User: A phenylalanine sits between a valine and a cysteine in a loop of my target, the ferredoxin subunit of a nitrite reductase or ring-hydroxylating dioxygenase from Dyadobacter. How does a nanobody engage that site?

Target: MKRLFYIPLFLIIAFACSEDKDAVQADSFIPNSDTKWLLTETEQTVNGKKVWTTVNTLQPEYIIFRYDGVILNGDGKANCCSPKSLLINNKNFEIKPQAEISYSADCAGVFCAPCPVWDVEMNGNEMIIAQCQNPRNKYIRQ

Starting nanobody: DVQLQASGGGSVQAGGSLRLSCVASQNIFRLRTMGWYRQVPGSQRERVALINIDGTDYAGSVEGRFTISRDNAKNSIYLQMNNLKPEDSAVYYCRAYRSSFYWGQGTQVTVSS

Structure prediction before any mutation:
Amino acid sequence: MKRLFYIPLFLIIAFACSEDKDAVQADSFIPNSDTKWLLTETEQTVNGKKVWTTVNTLQPEYIIFRYDGVILNGDGKANCCSPKSLLINNKNFEIKPQAEISYSADCAGVFCAPCPVWDVEMNGNEMIIAQCQNPRNKYIRQ
Amino acid sequence: DVQLQASGGGSVQAGGSLRLSCVASQNIFRLRTMGWYRQVPGSQRERVALINIDGTDYAGSVEGRFTISRDNAKNSIYLQMNNLKPEDSAVYYCRAYRSSFYWGQGTQVTVSS
């Protein structure tokens, strides 16, 4: 039996390993995946001027970007009101889940306003998220 | 702290009106959703009225009688309850959602026949 059959299979396996490795690296292309981001400020309008107001909560509020762009809250469950894509420093990232998404049961009946794109500015240890017409939120890397 | 403080409950005759208020101690008010839920003993909390940046949503049992509104300057939502019925008697809770769910303490509404 000719080894020609093994050569195509070996090449397919090698390409699959290389492309899977590249696909896995592409799946980690969202900047700062798995970083825990603490919500510290929200933007408000006071007397016609935009100002940052400190957030004080009894429990810290976190967000985490999973490598595939799924947005997780501090408890590891997905945000109830996720967008279709993230615009991170002017680079578009479509959220295509590649692993199971776990939602809080309380997400059922959440009245989300449609916001298909979140605008994300990451700069060092600081992140600012604009969710359409909602006030901007400022986060600090943990 | 994020604190939701609900007020305005009380006793009223059937056909009467009440206005509930919920003040957020932080400006979480303009996030994803806020709203009102109610609970009678032995039952699960049920949706009453929700509000977001785009609009409002009502349970069918209260539509046309209840109106949710907000005041961004006061970080408050309100529930105007008109034509109250004994079936509306419950503990009313306000709720906010951002990355976590926040619940206010309940305010009792009692509607007598």

Reply: The structures and outcomes here are a model's best guesses, not measurements. That phenylalanine, target F111, lies against the nanobody's CDR1 and CDR2, while CDR3 reaches target E61, N73 and C80. Numbering runs sequentially along each chain, not by an antibody scheme. Substitutions are always in the nanobody, and each mutant is compared with the parent, the best design so far.

User: Take T33L, I51D and Y102W. T33 in CDR1 touches target V110 and F111, I51 in CDR2 grazes F111, and Y102 in CDR3 hydrogen-bonds to target E61. Is this mutant a weaker or stronger partner?

Reply: Much weaker, the prediction says. L33 and D51 make no lasting contact, and W102 rests on E61 without the hydrogen bond. Any of the three could be responsible.

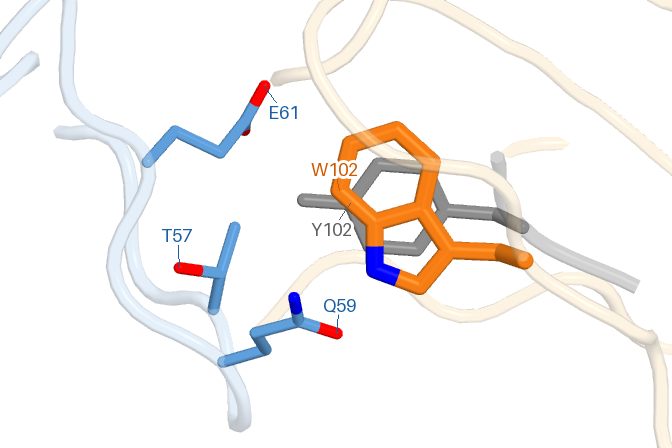
Y102W near target T57, Q59 and E61, with the old side chain gray, the new one orange and target residues blue. Each close-up shows one of several predicted models, with close polar atoms joined by dashes; the text goes by what most predictions agree on, which may be fewer bonds.

User: Q26 in CDR1 bonds to target N56's backbone. In CDR3, R95 brushes target D106 and V110, and R98 forms a salt bridge with E61. Say what Q26I, R95Y and R98K do to the interaction.

Reply: They are predicted to loosen it greatly. No reliable binding arrangement emerges, so there are no contacts to explain why.

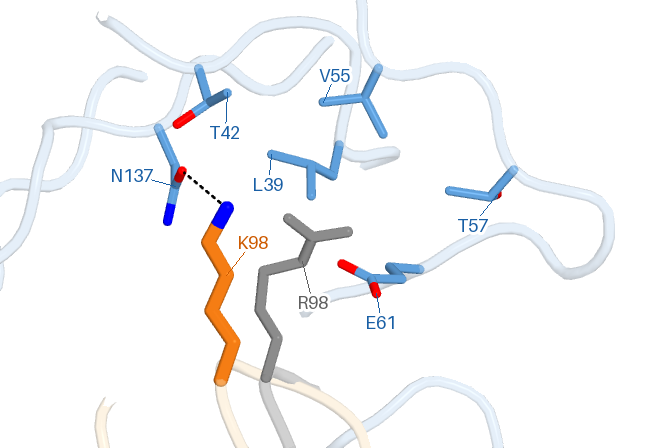
R98K with target L39, T42 and E61.

User: S99 in CDR3 bonds through its backbone to target N73. Summarise the consequence of S99A.

Reply: Reduced predicted binding. A99 only skims target E61 and N73, and nanobody R98 leaves target L39. Alanine still has a backbone, so the lost bond may reflect a shifted loop.

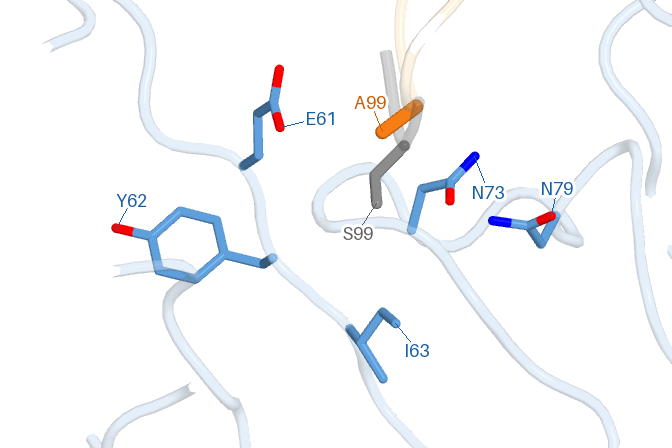
S99A with target E61, N73 and N79.

User: What about I51L, D57E and S100D? I51 grazes target F111, D57 in CDR2 lies against it, and S100 in CDR3 just reaches target E61. Weaker or stronger?

Reply: Far weaker, it appears from the model, which cannot place the nanobody with confidence. An aspartate near E61 could be repelled, but that is only an inference.

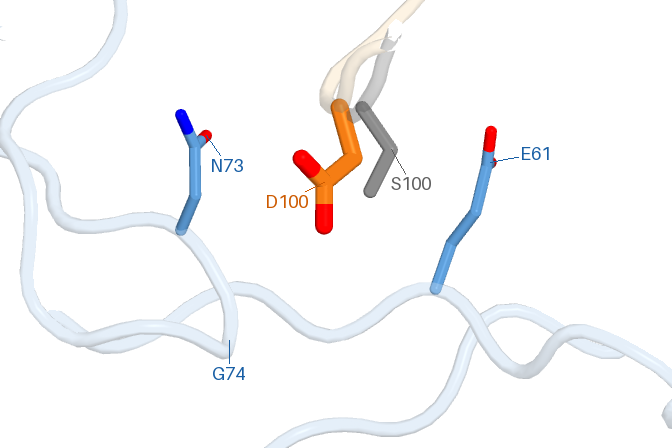
S100D with target E61, N73 and G74.

User: R32 in CDR1 hydrogen-bonds to target Q131, and S99 has its backbone bond to N73. What do R32L and S99F do?

Reply: Nothing notable; the modelled interaction holds. L32 loses steady contact, while F99 keeps the backbone bond and settles against target I63, N73, N79 and W118. Gain and loss may cancel, and the parent stays.

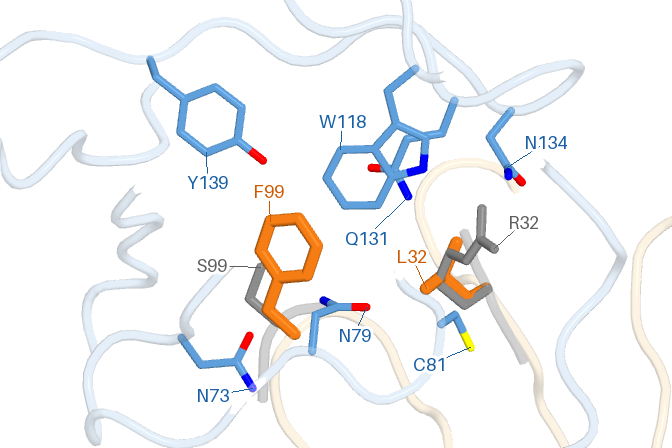
S99F and R32L with target N73, N79, W118 and Q131.

User: In CDR2, N52 bonds to target F111's backbone and I53 touches target Q133, while R98 pairs with E61. Summarise N52V, I53Y and R98N.

Reply: Sharply reduced predicted binding, with no trustworthy structure for the complex. Valine cannot make asparagine's side-chain hydrogen bond, one possible cause among several.

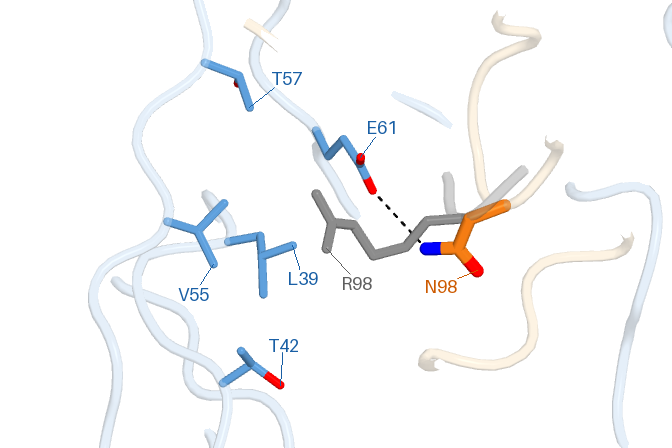
R98N with target L39, T42 and E61.

User: In CDR2, D54 touches target A113 and T56 skims F111. F101 in CDR3 nestles against target C80, D106 and V110. Is the D54V, T56L, F101Y mutant weaker or stronger?

Reply: Much weaker, by prediction. Its placement is too uncertain to read, so the added hydroxyl at 101 cannot be singled out.

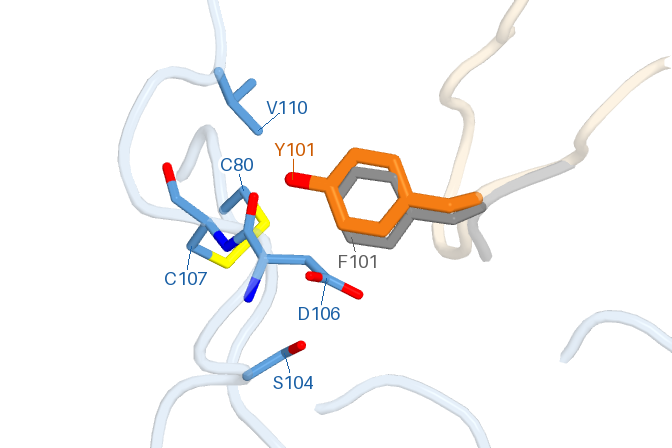
F101Y, laid onto the parent's pose, with target C80, D106 and V110.

User: Say what N52D and R95S do. N52 touches target F111 and A113, bonding to the former's backbone, and R95 brushes target D106 and V110.

Reply: They loosen the computed interaction. D52 bonds to the backbone of A113 instead, and S95 has no stable contact. Aspartate lacks asparagine's hydrogen-bond donor, which may explain the switch, though losing the arginine could also matter.

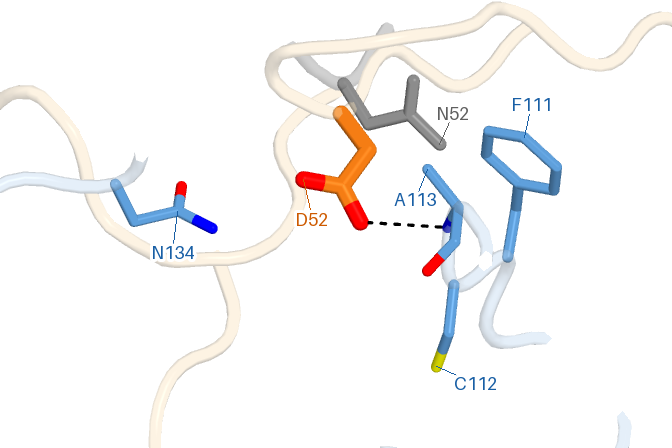
N52D with target F111, C112 and A113.

User: S100 only just reaches target E61. Summarise S100R.

Reply: Enhanced predicted binding. R100 hydrogen-bonds to target Q59 and lies along Q59 and E61, while nanobody R98 gains a backbone bond to target N79. A long, positive side chain plausibly suits this polar, acidic patch. This mutant becomes the parent.

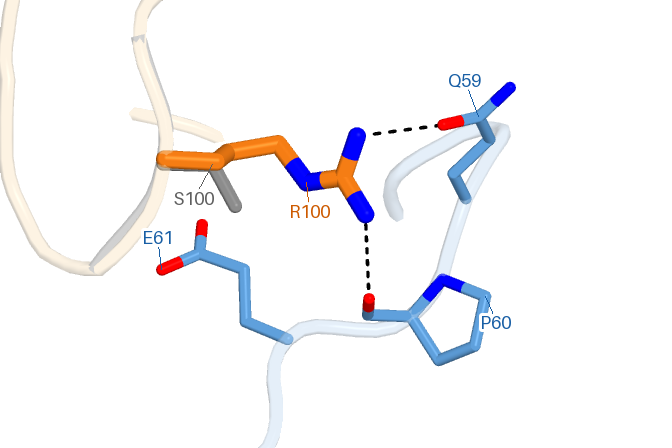
S100R with target Q59, P60 and E61.

User: In this parent, R32 bonds to target Q131 and C81's backbone, and S99 to target E61 and N73. Do R32M and S99K make a weaker or stronger partner?

Reply: Apparently neither, in the model. M32 loses steady contact, and K99 touches E61 and bonds to N73. The nanobody shifts, so its Y97 gives up bonds to target N73 and C80, while its I28 and R30 find new contacts that may compensate. The parent is unchanged.

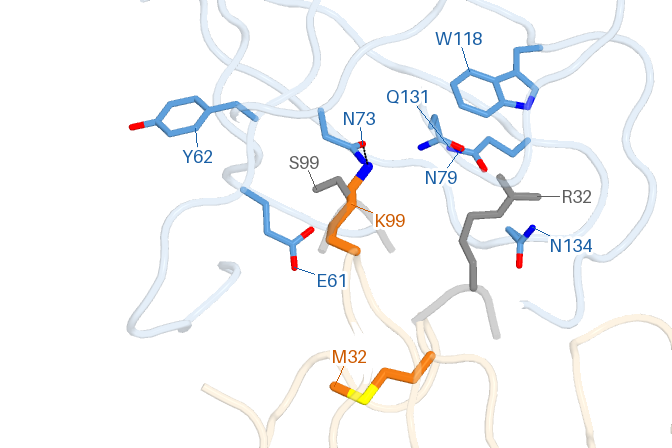
S99K and R32M with target E61, N73 and Q131.

User: I51 grazes target F111, and R98 touches target L39, pairs with E61 and bonds to N79. Say what I51Y and R98N do.

Reply: The interaction is expected to hold about level, so neither is kept. Y51 still only grazes F111, and N98 hydrogen-bonds to E61. The salt bridge seems dispensable here, perhaps because R100 now supplies a nearby positive charge.

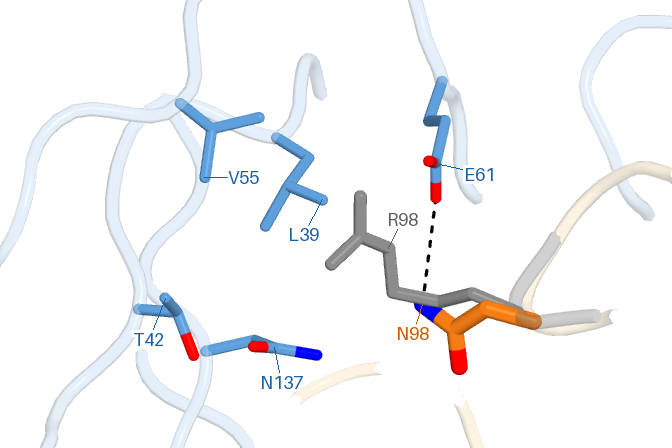
R98N with target L39, T42, E61 and N137.

User: Y97 in CDR3 bonds to target N73 and C80's backbone, and presses against C80, C81 and V110. Summarise Y97L.

Reply: Greatly reduced predicted binding. L97 hardly reaches those three residues and makes neither bond, and nanobody T33 loses its packing against target F111. Tyrosine probably fits because its ring fills the space while its hydroxyl reaches polar partners.

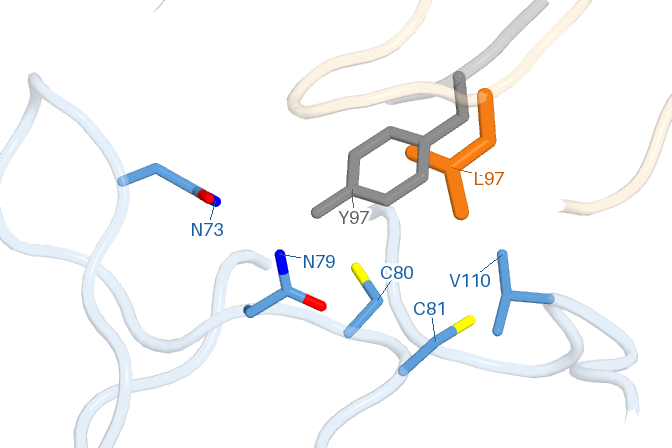
Y97L with target N73, C80, C81 and V110.

User: In CDR1, R30 touches target P135, and R32 bonds to target C81 and Q131. Is the R30I, R32N mutant weaker or stronger?

Reply: Stronger, it appears from the prediction, and both are carried forward. N32 touches target N134, while I30 has no consistent contact. These contacts don't explain the gain, and neither substitution can take the credit alone.

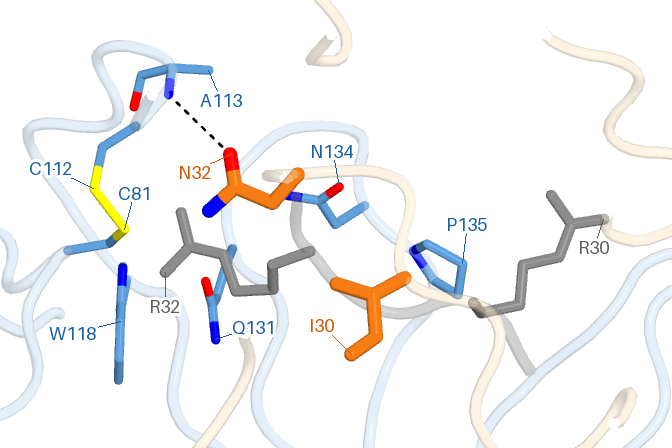
R32N and R30I with target C81, Q131, N134 and P135.

User: F29 and L31 in CDR1 have no lasting target contact, and G55 in CDR2 skims target F111. What do F29L, L31F and G55S do?

Reply: They tighten the modelled interaction, and all three join the parent. L29 rests on target P135, F31 brushes N134, and S55 still skims F111. Nanobody N32 now meets target C112 and A113, suggesting that CDR1 sits more snugly as a whole.

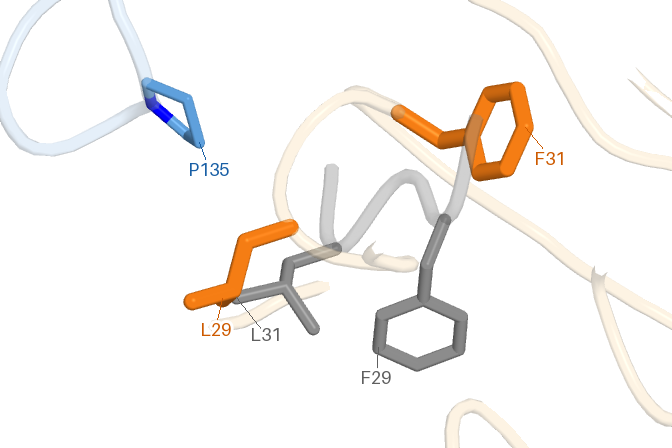
F29L and L31F near target P135, with the old binder laid onto the new pose.

User: Y102 lies against target E61 and hydrogen-bonds to it. Summarise Y102G.

Reply: Much reduced predicted binding. G102 makes no steady contact, and nanobody N32 loses target A113. Tryptophan also lacked the E61 bond, in a mutant with other changes, so the tyrosine hydroxyl probably matters. Glycine may also make the loop floppier.

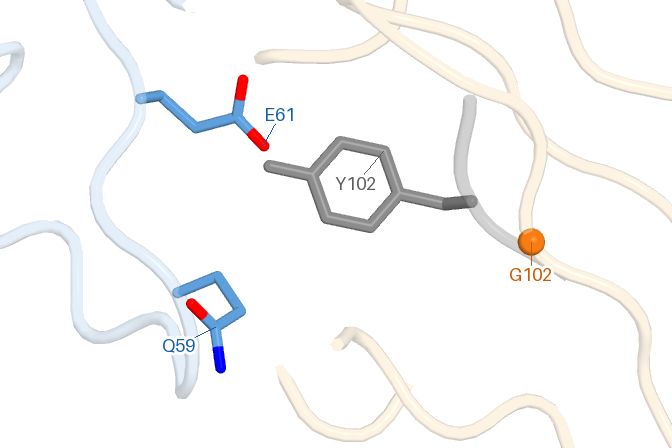
Y102G with target Q59 and E61.

User: T33 touches target V110 and F111 and bonds to both backbones, while S55 skims F111. With T33S and S55R, weaker or stronger?

Reply: Weaker, as computed. R55 reaches F111, but S33 loses the packing on V110 and the bond to F111. Threonine may suit this spot by pairing a hydroxyl with a methyl: serine lacks the methyl, and leucine the hydroxyl. Neither was tried alone, however.

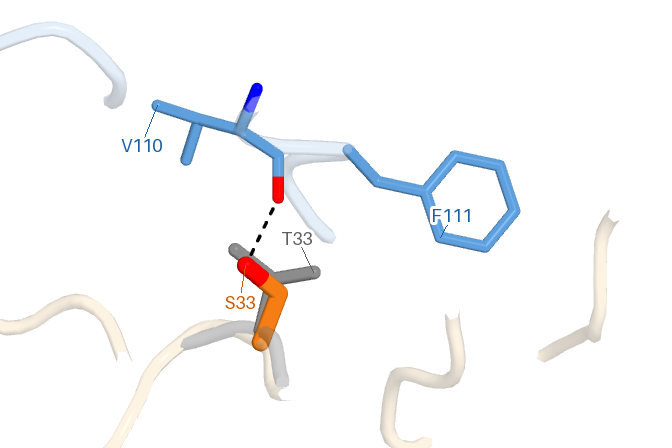
T33S with target V110 and F111.

User: I53 now just brushes target A113, and D57 lies against F111. Say what I53Y and D57W do.

Reply: Nothing notable for predicted binding, so the parent stands. Y53 covers target A113, P114 and Q133 and bonds to P114's backbone, and W57 stays on F111. Nanobody I30 loses target P135 and R98 its bond to target T42, which may offset the added contact.

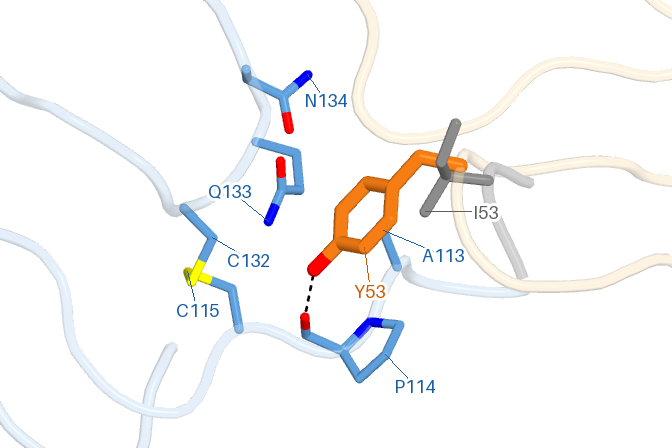
I53Y with target A113, P114 and Q133.

User: Which design is best overall?

Reply: The one carrying F29L, R30I, L31F, R32N, G55S and S100R. It is predicted to bind far better than the starting nanobody, with a confidently modelled interface.

Final nanobody: DVQLQASGGGSVQAGGSLRLSCVASQNILIFNTMGWYRQVPGSQRERVALINIDSTDYAGSVEGRFTISRDNAKNSIYLQMNNLKPEDSAVYYCRAYRSRFYWGQGTQVTVSS

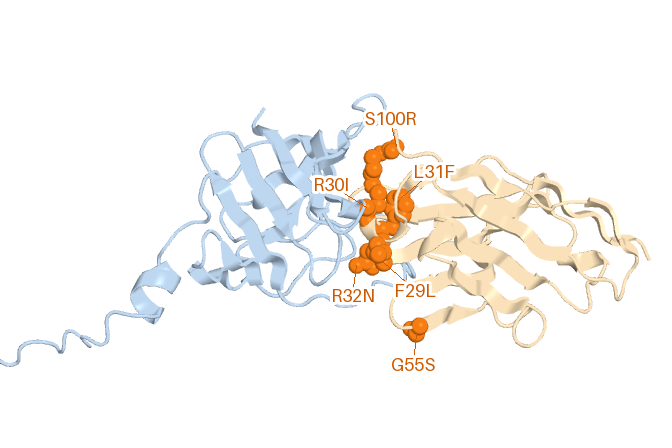
The whole final complex, with the target pale blue, the nanobody pale orange and side chains that differ from the start as orange spheres.

User: So what does this target want from a binder?

Reply: The predictions favor a CDR3 anchored by tyrosines: Y97 against target C80 and C81, bonding to N73, and Y102 bonding to target E61. Around E61 they favor hydrogen-bond donors and positive charge, especially arginine at 100. These three positions have the clearest evidence, from single substitutions. R98 and S99 also bond to E61 but seem more adaptable, and F101 covers target C80, D106 and V110.

Along the target loop from V110 to A113, they favor compact polar side chains that bond to its backbone, namely N32, T33 and N52, with L50 and D57 against F111. Aliphatic L29 and I30 cover target P135 in the final model. This evidence is softer, since the substitutions here came in groups.

The predictions argue against leucine at 97, glycine at 102 and alanine at 99, and less firmly against replacing T33 or N52 or placing an acid beside target E61. Extra bulk at 53, 57 or 99 brings no clear predicted gain in the combinations tried.